# Designing a minibinder for a sigma-70 domain

The binder covers a target surface of helices rich in aromatic and charged side chains, bordered by acidic loops. The target is an RNA polymerase sigma-70 region 2 domain-containing protein from the Parcubacteria group.

Target sequence: MSSFDENNISERKLVREAAVNQTARQQLRKELLPYVVRATKEFMQSRDISKHRERELVEVGMASFNRIFNIYLKNSGDRDDEEGHFYAYYIWWMRQAIVAYLK

Starting 83-residue minibinder: NKLPEGYYRLERMIIRNGYLVAVARNDDGKVRRVVIAPLKHPLADEIAEEVYKRMPKRVYLGDVPAFVNKVFNVLEEILRELQ

Co-folded model of the target and the binder:
């Protein structure tokens, strides 16, 4: 099994554990943070937002973690042959939260 | 030419269960399906095809978040044009 396949299985397993285990939920949030940081940086670059606001916007992107995760659990349609389903869902809603904040 | 490690040929962009998904294949024949974003739109299939047309056909999937963000930018551009 390639390292990619192991990472995809690990992500899916961690998401399922985070639904019922607070330690796993904190771990998921921790592992999500680098993805949010990268996505926020690229969002800022595409819209010419000052680098000085990076920390502020990352905090906005992470503020709704529990709410977004709980909604994801109710409506997930992930498939075993796909990768990154939760992260794609989260980053999409994170971008909407940042857009709303900047209005 | 033979693709370097981590590079895939982007074969299509599709809509599955309300999500935009990239389908790509490497020289070993391995297929990866990378979920990009929720996309509920009357023209979702047309938007997916336009994303595919605008994306490079050789993509690096050794850094999936970077790839996903590149696709996000194309998708947002198309959606803005439709407003």
């Amino acid at each position: 099994m390639s390292s990619f396949d192991e990472n995809n299985i690990s992500e899916r397993k961690l998401v399922r554990e985070a639904a019922v285990n607070q330690t796993a939920r904190q771990q998921l949030r921790k592992e999500l943070l680098p993805y949010v940081v990268r996505a926020t940086k690229e969002f800022m670059q595409s819209r010419d937002i000052s680098k000085h606001r990076e920390r502020e916007l990352v905090e906005v992107g992470m503020a709704s973690f529990n709410r977004i995760f709980n909604i994801y659990l109710k409506n997930s349609g992930d498939r075993d042959d796909e990768e990154g389903h939760f992260y794609a869902y989260y980053i999409w809603w994170m971008r909407q939260a940042i857009v709303a904040y900047l209005k | 030419n033979k693709l370097p490690e981590g590079y895939y040929r982007l074969e299509r962009m599709i809509i599955r269960n309300g999500y935009l998904v990239a389908v790509a294949r490497n020289d070993d024949g391995k297929v990866r399906r990378v979920v990009i974003a929720p996309l509920k739109h009357p023209l979702a299939d047309e938007i997916a095809e336009e994303v595919y047309k605008r994306m490079p056909k050789r993509v690096y999937l050794g850094d999936v978040p970077a790839f996903v963000n590149k696709v996000f930018n194309v998708l947002e551009e198309i959606l803005r044009e439709l407003q």

All structures and binding outcomes here are computed, not measured. Each trial mutates the running best binder, which is replaced only when a variant comes out ahead.

## Trial 1: isoleucine 36 to glutamate

Problem: How does an acid fare in strand 3?

Solution: It comes out far behind in the prediction. Ile36 only grazes target Ala88, yet the variant has no reliable pose. Charge may disturb the strand's own packing.

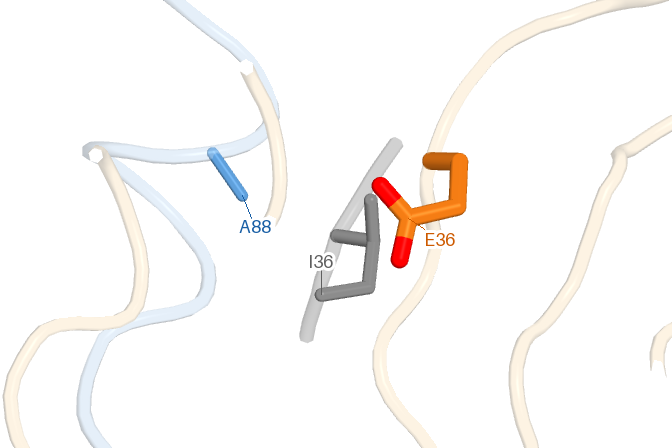
Isoleucine 36 to glutamate near target Ala88, with the old side chain gray, the new orange and the target blue. Dashes in these pictures mark polar contacts in a single prediction; the discussion ignores those that don't recur across predictions.

## Trial 2: tyrosine 19 to glutamate, asparagine 73 to serine

Problem: What follows from smaller residues in strand 2 and helix 2?

Solution: The calculation disfavors them. Glu19 keeps tyrosine's packing against target His85 and adds a hydrogen bond, but nearby target Glu82 may repel it. Neither residue at 73 makes a lasting contact.

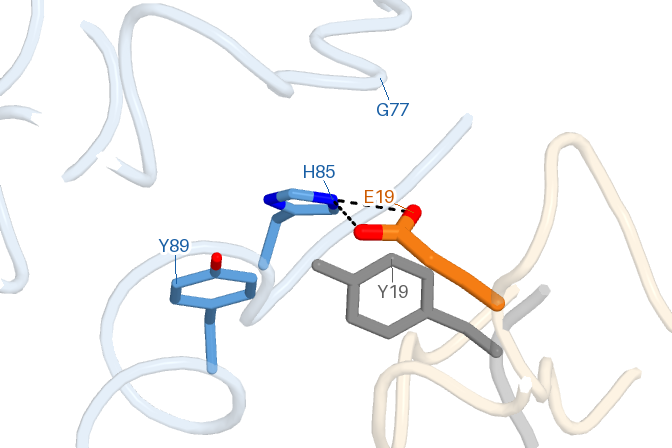
Tyrosine 19 to glutamate, with target Gly77, His85 and Tyr89.

## Trial 3: valine 64 to lysine, phenylalanine 72 to tyrosine

Problem: How does a more polar helix 2 compare?

Solution: It comes out ahead in the prediction, and both mutations stay. Where valine brushed target Glu83, Lys64 forms salt bridges with target Glu11 and Glu83. Position 72 keeps target Ile91 and trades Trp92 for Arg95. Charge pairing plausibly helps, though neither mutation is isolated.

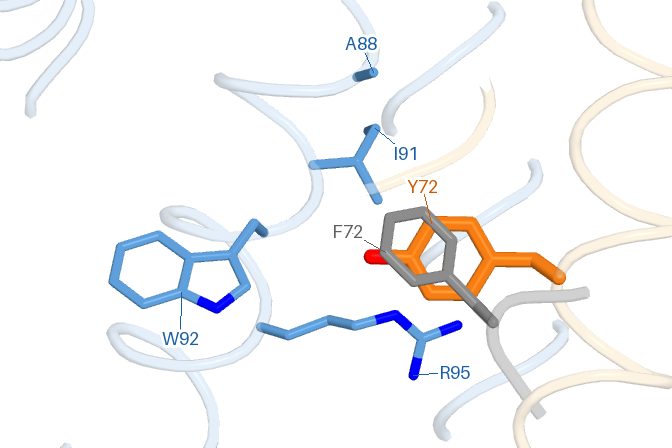
Phenylalanine 72 to tyrosine, with target Ile91, Trp92 and Arg95.

## Trial 4: lysine 64 to asparagine, proline 65 to serine

Problem: What do neutral polar residues do early in helix 2?

Solution: They fall behind in the prediction. Lys64's salt bridges disappear, as does Pro65's packing against target Pro34, Tyr35 and Arg38. These losses apparently outweigh contacts gained farther along the helix.

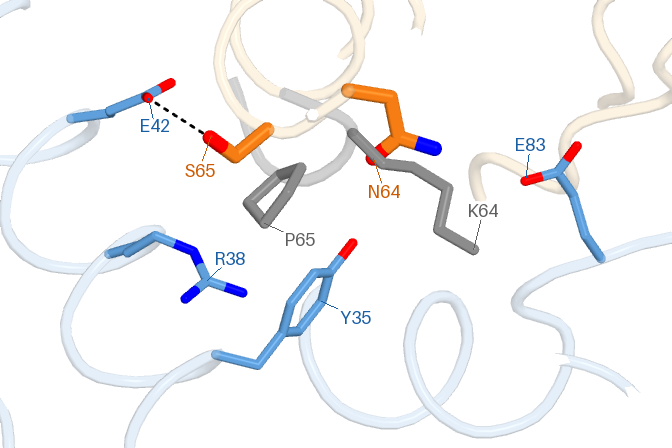
Lysine 64 to asparagine and proline 65 to serine, with target Tyr35, Arg38 and Glu83.

## Trial 5: arginine 32 to phenylalanine, glutamate 76 to glutamine

Problem: What if strand 3 and helix 2 each shed a charge?

Solution: The calculation strongly disfavors this and finds no dependable pose. Arg32 lay against target Phe4 and paired with target Glu83, while Glu76 hardly reached target Arg95. Either mutation could be responsible.

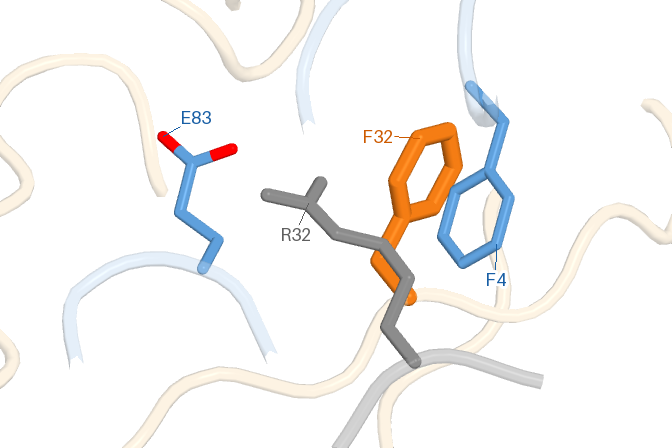
Arginine 32 to phenylalanine, with target Phe4 and Glu83.

## Trial 6: arginine 32 to tyrosine

Problem: How does this strand 3 mutation fare alone?

Solution: It comes out far ahead in the prediction and is kept. Tyr32 gives up arginine's contacts and makes no steady replacements. The binder shifts, hydrogen-bonding Asn17 to target Glu82 and Tyr19 to the backbone of target His85. The gain may come from this repositioning.

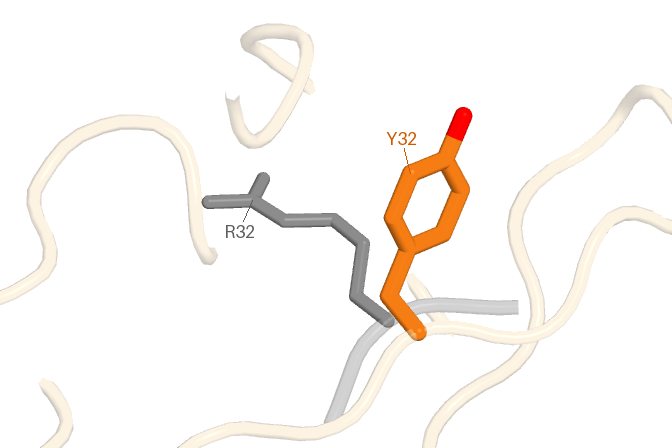
Arginine 32 to tyrosine, with no target residue close enough to draw.

## Trial 7: asparagine 17 to arginine, arginine 80 to glutamate

Problem: What comes of charging a loop and reversing a helix 2 charge?

Solution: The pair is favored by the calculation and carried forward. Position 17 exchanges a hydrogen bond to target Glu82 for a salt bridge and packing. Position 80 has no steady contact either way, but its share remains unknown.

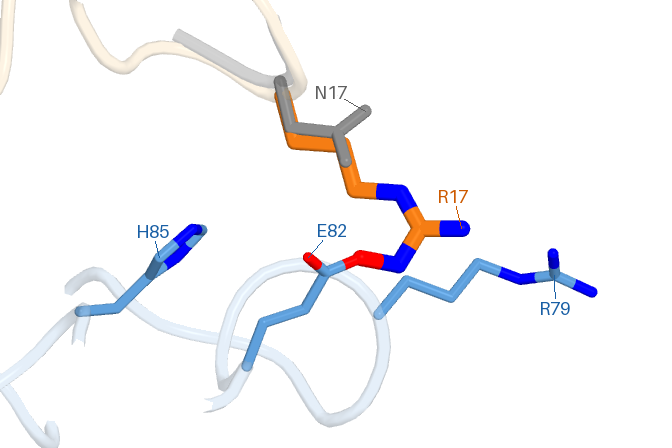
Asparagine 17 to arginine, with target Arg79, Glu82 and His85.

## Trial 8: arginine 17 to histidine, leucine 75 to phenylalanine

Problem: How do rings fare in that loop and helix?

Solution: They land far behind in the prediction, without a credible pose. Mostly neutral histidine would probably lose the bridge to target Glu82, and phenylalanine may crowd target Trp92 where leucine fitted.

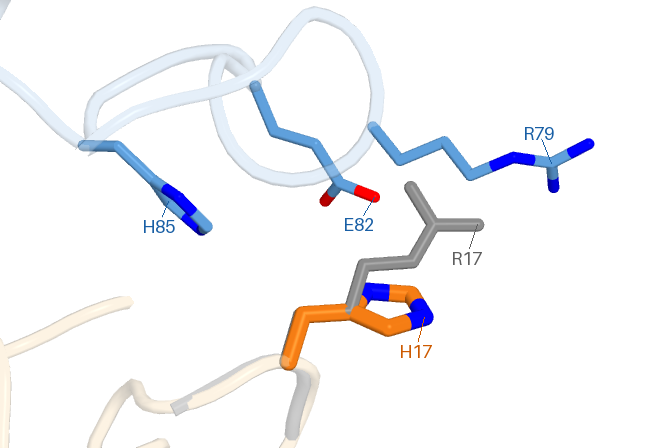
Arginine 17 to histidine, overlaid on the earlier pose near target Glu82.

## Trial 9: lysine 2 to arginine

Problem: Does the choice of base near the binder's N-terminus matter?

Solution: The prediction is about level, so Lys2 stays. Lysine skims target Asp5, whereas arginine forms a salt bridge with target Glu6. A bridge between potentially mobile loops may be worth little.

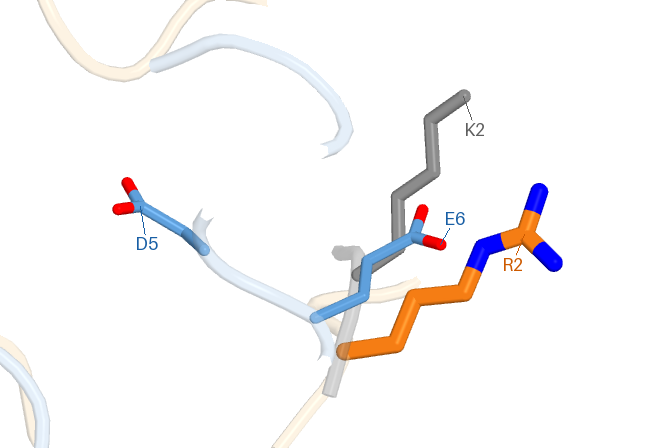
Lysine 2 to arginine, with target Asp5 and Glu6.

## Trial 10: tyrosine 19 to leucine, leucine 75 to arginine, glutamate 76 to isoleucine

Problem: What happens when strand 2 and helix 2 change together?

Solution: The variant is heavily disfavored by the calculation, and its placement is uncertain. Tyr19 rested on target His85 and Tyr89, Leu75 met target Trp92, and Glu76 paired with target Arg47 and Arg95. Any of these chemical matches could matter.

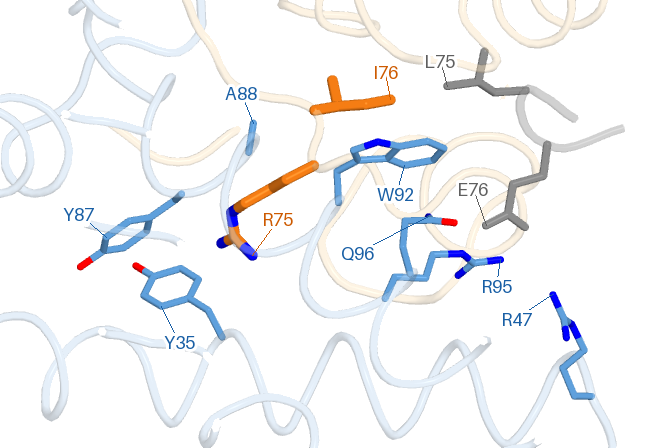
Leucine 75 to arginine and glutamate 76 to isoleucine, overlaid on the earlier pose near target Arg47, Trp92 and Arg95.

## Trial 11: tyrosine 72 to lysine

Problem: How does a positive charge fare midway along helix 2?

Solution: The prediction puts it far behind, with no settled pose. Tyr72 lay against target Ile91, Trp92 and Arg95, so lysine probably brings charge into a largely nonpolar patch beside another cation.

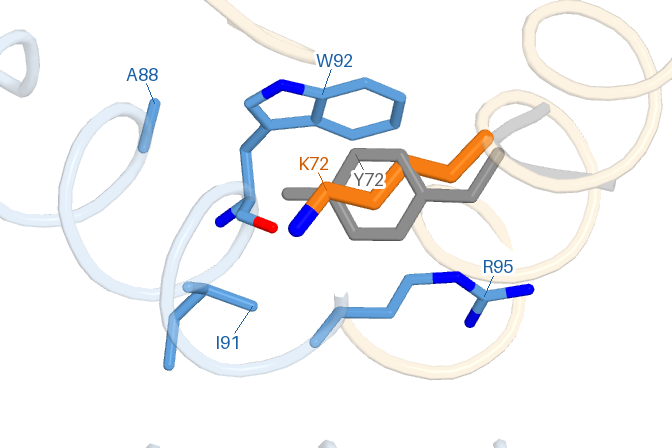
Tyrosine 72 to lysine, overlaid on the earlier pose near target Ile91, Trp92 and Arg95.

## Trial 12: tyrosine 32 to arginine, asparagine 73 to leucine

Problem: What if arginine returns alongside a more hydrophobic helix 2?

Solution: The calculation strongly disfavors the combination. Arg32 regains target Phe4 and Glu83, while position 73 trades a hydrogen bond to target Arg95 for packing against target Glu42. The pose shifts, and binder Ala37 and Pro38 lose aromatic contacts, possibly explaining the drop.

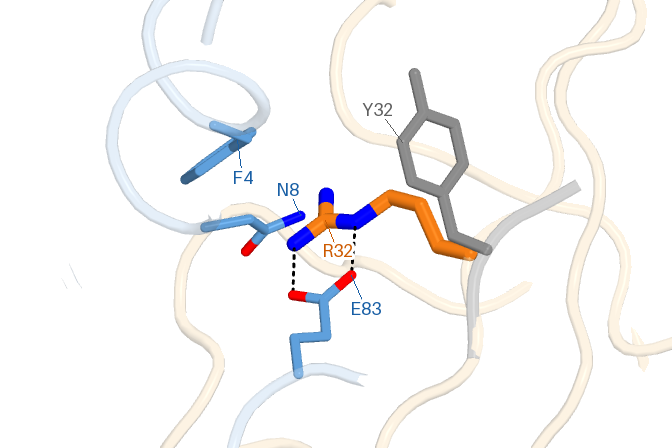
Tyrosine 32 to arginine, with target Phe4, Asn8 and Glu83.

## Trial 13: arginine 16 to lysine

Problem: Does strand 1 distinguish between these bases?

Solution: They roughly tie in the prediction, and Arg16 stays. Lysine loses the salt bridge to target Glu82, suggesting that it is dispensable in this pose.

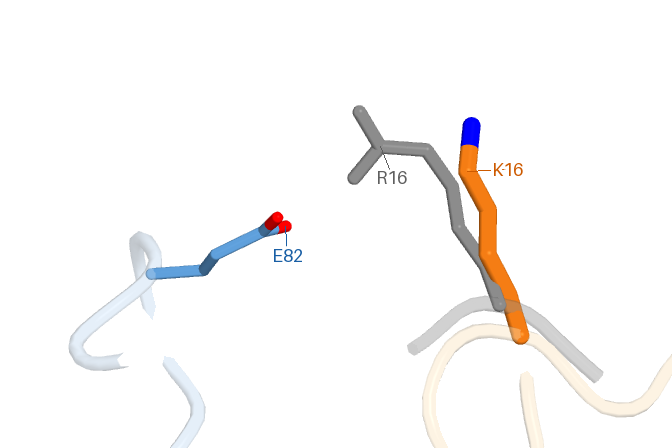
Arginine 16 to lysine, with target Glu82.

## Trial 14: arginine 16 to asparagine, alanine 66 to methionine

Problem: What do a strand 1 amide and a bulkier helix 2 bring?

Solution: They come out far behind in the prediction, leaving no trustworthy pose. Arg16's bridge seemed dispensable, so methionine may be too large where alanine just reached target Arg38 and Glu42. Asparagine could also contribute.

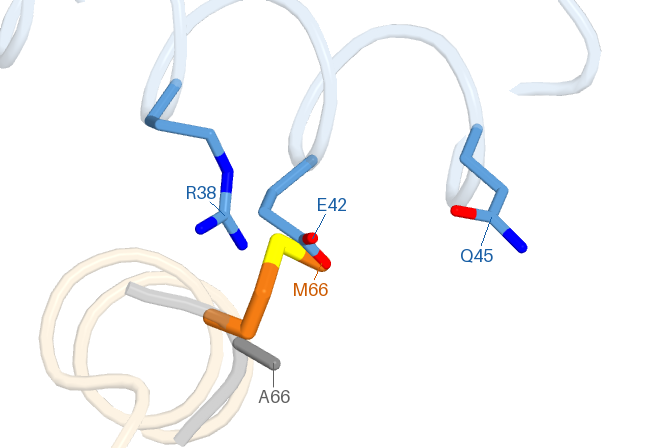
Alanine 66 to methionine, overlaid on the earlier pose near target Arg38, Glu42 and Gln45.

## Trial 15: tyrosine 32 to arginine, glycine 62 to proline, tyrosine 72 to glutamine

Problem: How do these strand, loop and helix mutations combine?

Solution: The calculation favors them, and all are kept. In a shifted pose, Arg32 bridges to target Glu6 and Glu83, where tyrosine had no steady partner. Gln72 preserves tyrosine's packing and adds a hydrogen bond to the backbone of target Ala88. Pro62 gains only glancing contact but may stiffen its loop. No single mutation can take the credit.

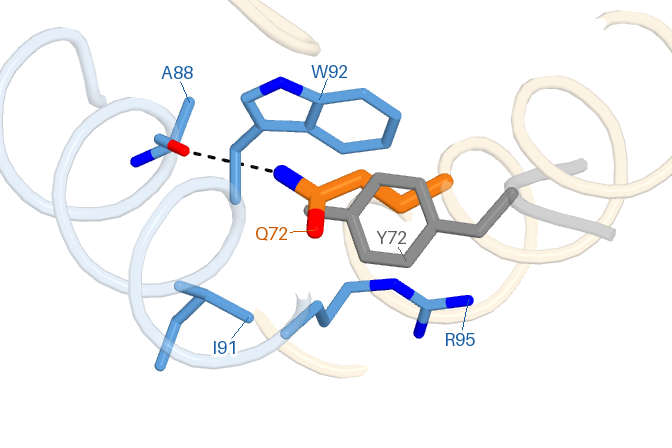
Tyrosine 72 to glutamine, with target Ala88, Ile91, Trp92 and Arg95.

## Trial 16: arginine 33 to asparagine, asparagine 69 to methionine, glutamine 72 to tyrosine

Problem: What if strand 3 gains an amide while helix 2 gives up two?

Solution: The variant trails far behind in the prediction. Position 33's salt bridge to target Asp81 gives way to hydrogen bonds. Met69 loses hydrogen bonds to target Glu42 and Tyr87, and Tyr72 loses the one to target Ala88. These polar losses may add up.

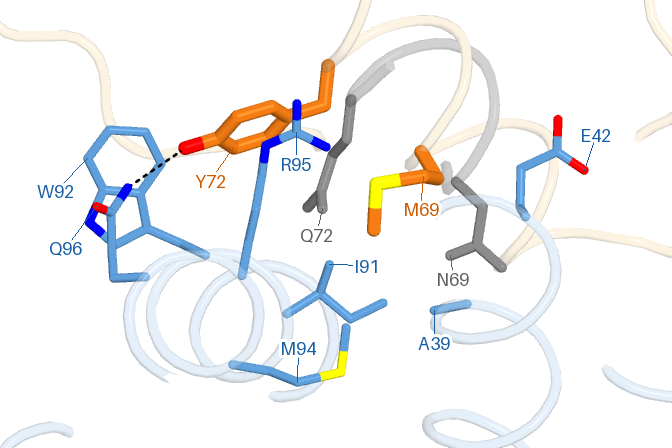
Asparagine 69 to methionine and glutamine 72 to tyrosine, with target Ala39, Glu42, Trp92 and Arg95.

## Trial 17: arginine 16 to tryptophan, tyrosine 19 to phenylalanine

Problem: How do less polar strands 1 and 2 compare?

Solution: They are strongly disfavored by the calculation. Trp16 loses arginine's bridges to target Asp81 and Glu82. Phe19 retains its packing but lacks the hydroxyl to bond with target His85. Binder Arg33 also loses its salt bridge, suggesting a looser hold on the acidic loop.

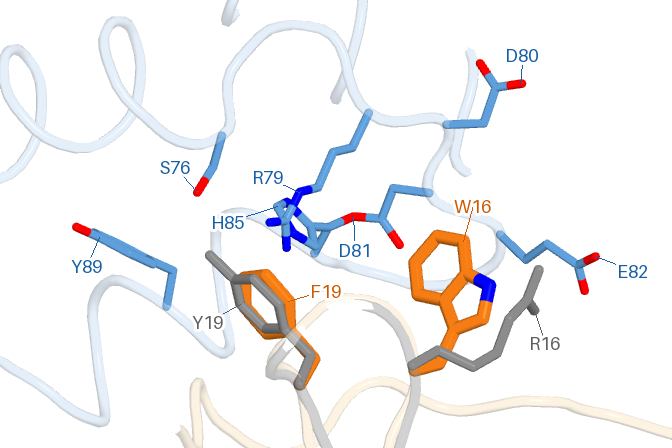
Arginine 16 to tryptophan and tyrosine 19 to phenylalanine, with target Asp81, Glu82, His85 and Tyr89.

## What this target wants from a binder

The overall best comes from trial 15, far ahead of the start in the prediction and with a confidently modelled interface. It differs from the start at Arg17, Pro62, Lys64, Gln72 and Glu80.

Final sequence: NKLPEGYYRLERMIIRRGYLVAVARNDDGKVRRVVIAPLKHPLADEIAEEVYKRMPKRVYLPDKPAFVNKVQNVLEEILEELQ

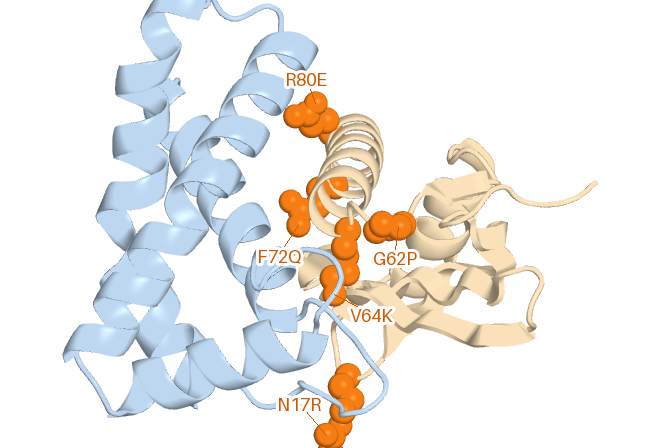
The final complex, with the target pale blue, the binder pale orange and side chains that differ from the start as orange spheres.

The predictions favor basic binder residues at 16, 33 and 64 facing target Asp81, Glu82 and Glu83, while binder Arg33 and Val35 pair their backbones with target Glu83. Position 32 depends on context: tyrosine wins as a single mutation, yet the best design carries arginine.

Over the target's helices, they favor packing from binder Tyr19, Pro38, Pro65 and Leu75, hydrogen-bonding amides at 69, 72 and 73, and an acid at 76 facing target Arg47 and Arg95. Most of these preferences are inferred from contacts and combined mutations.

The clearest substitutions to avoid are glutamate at 36 and lysine at 72, each strongly disfavored alone. Combined mutations also caution against replacing binder Tyr19 or Leu75, or enlarging Ala66.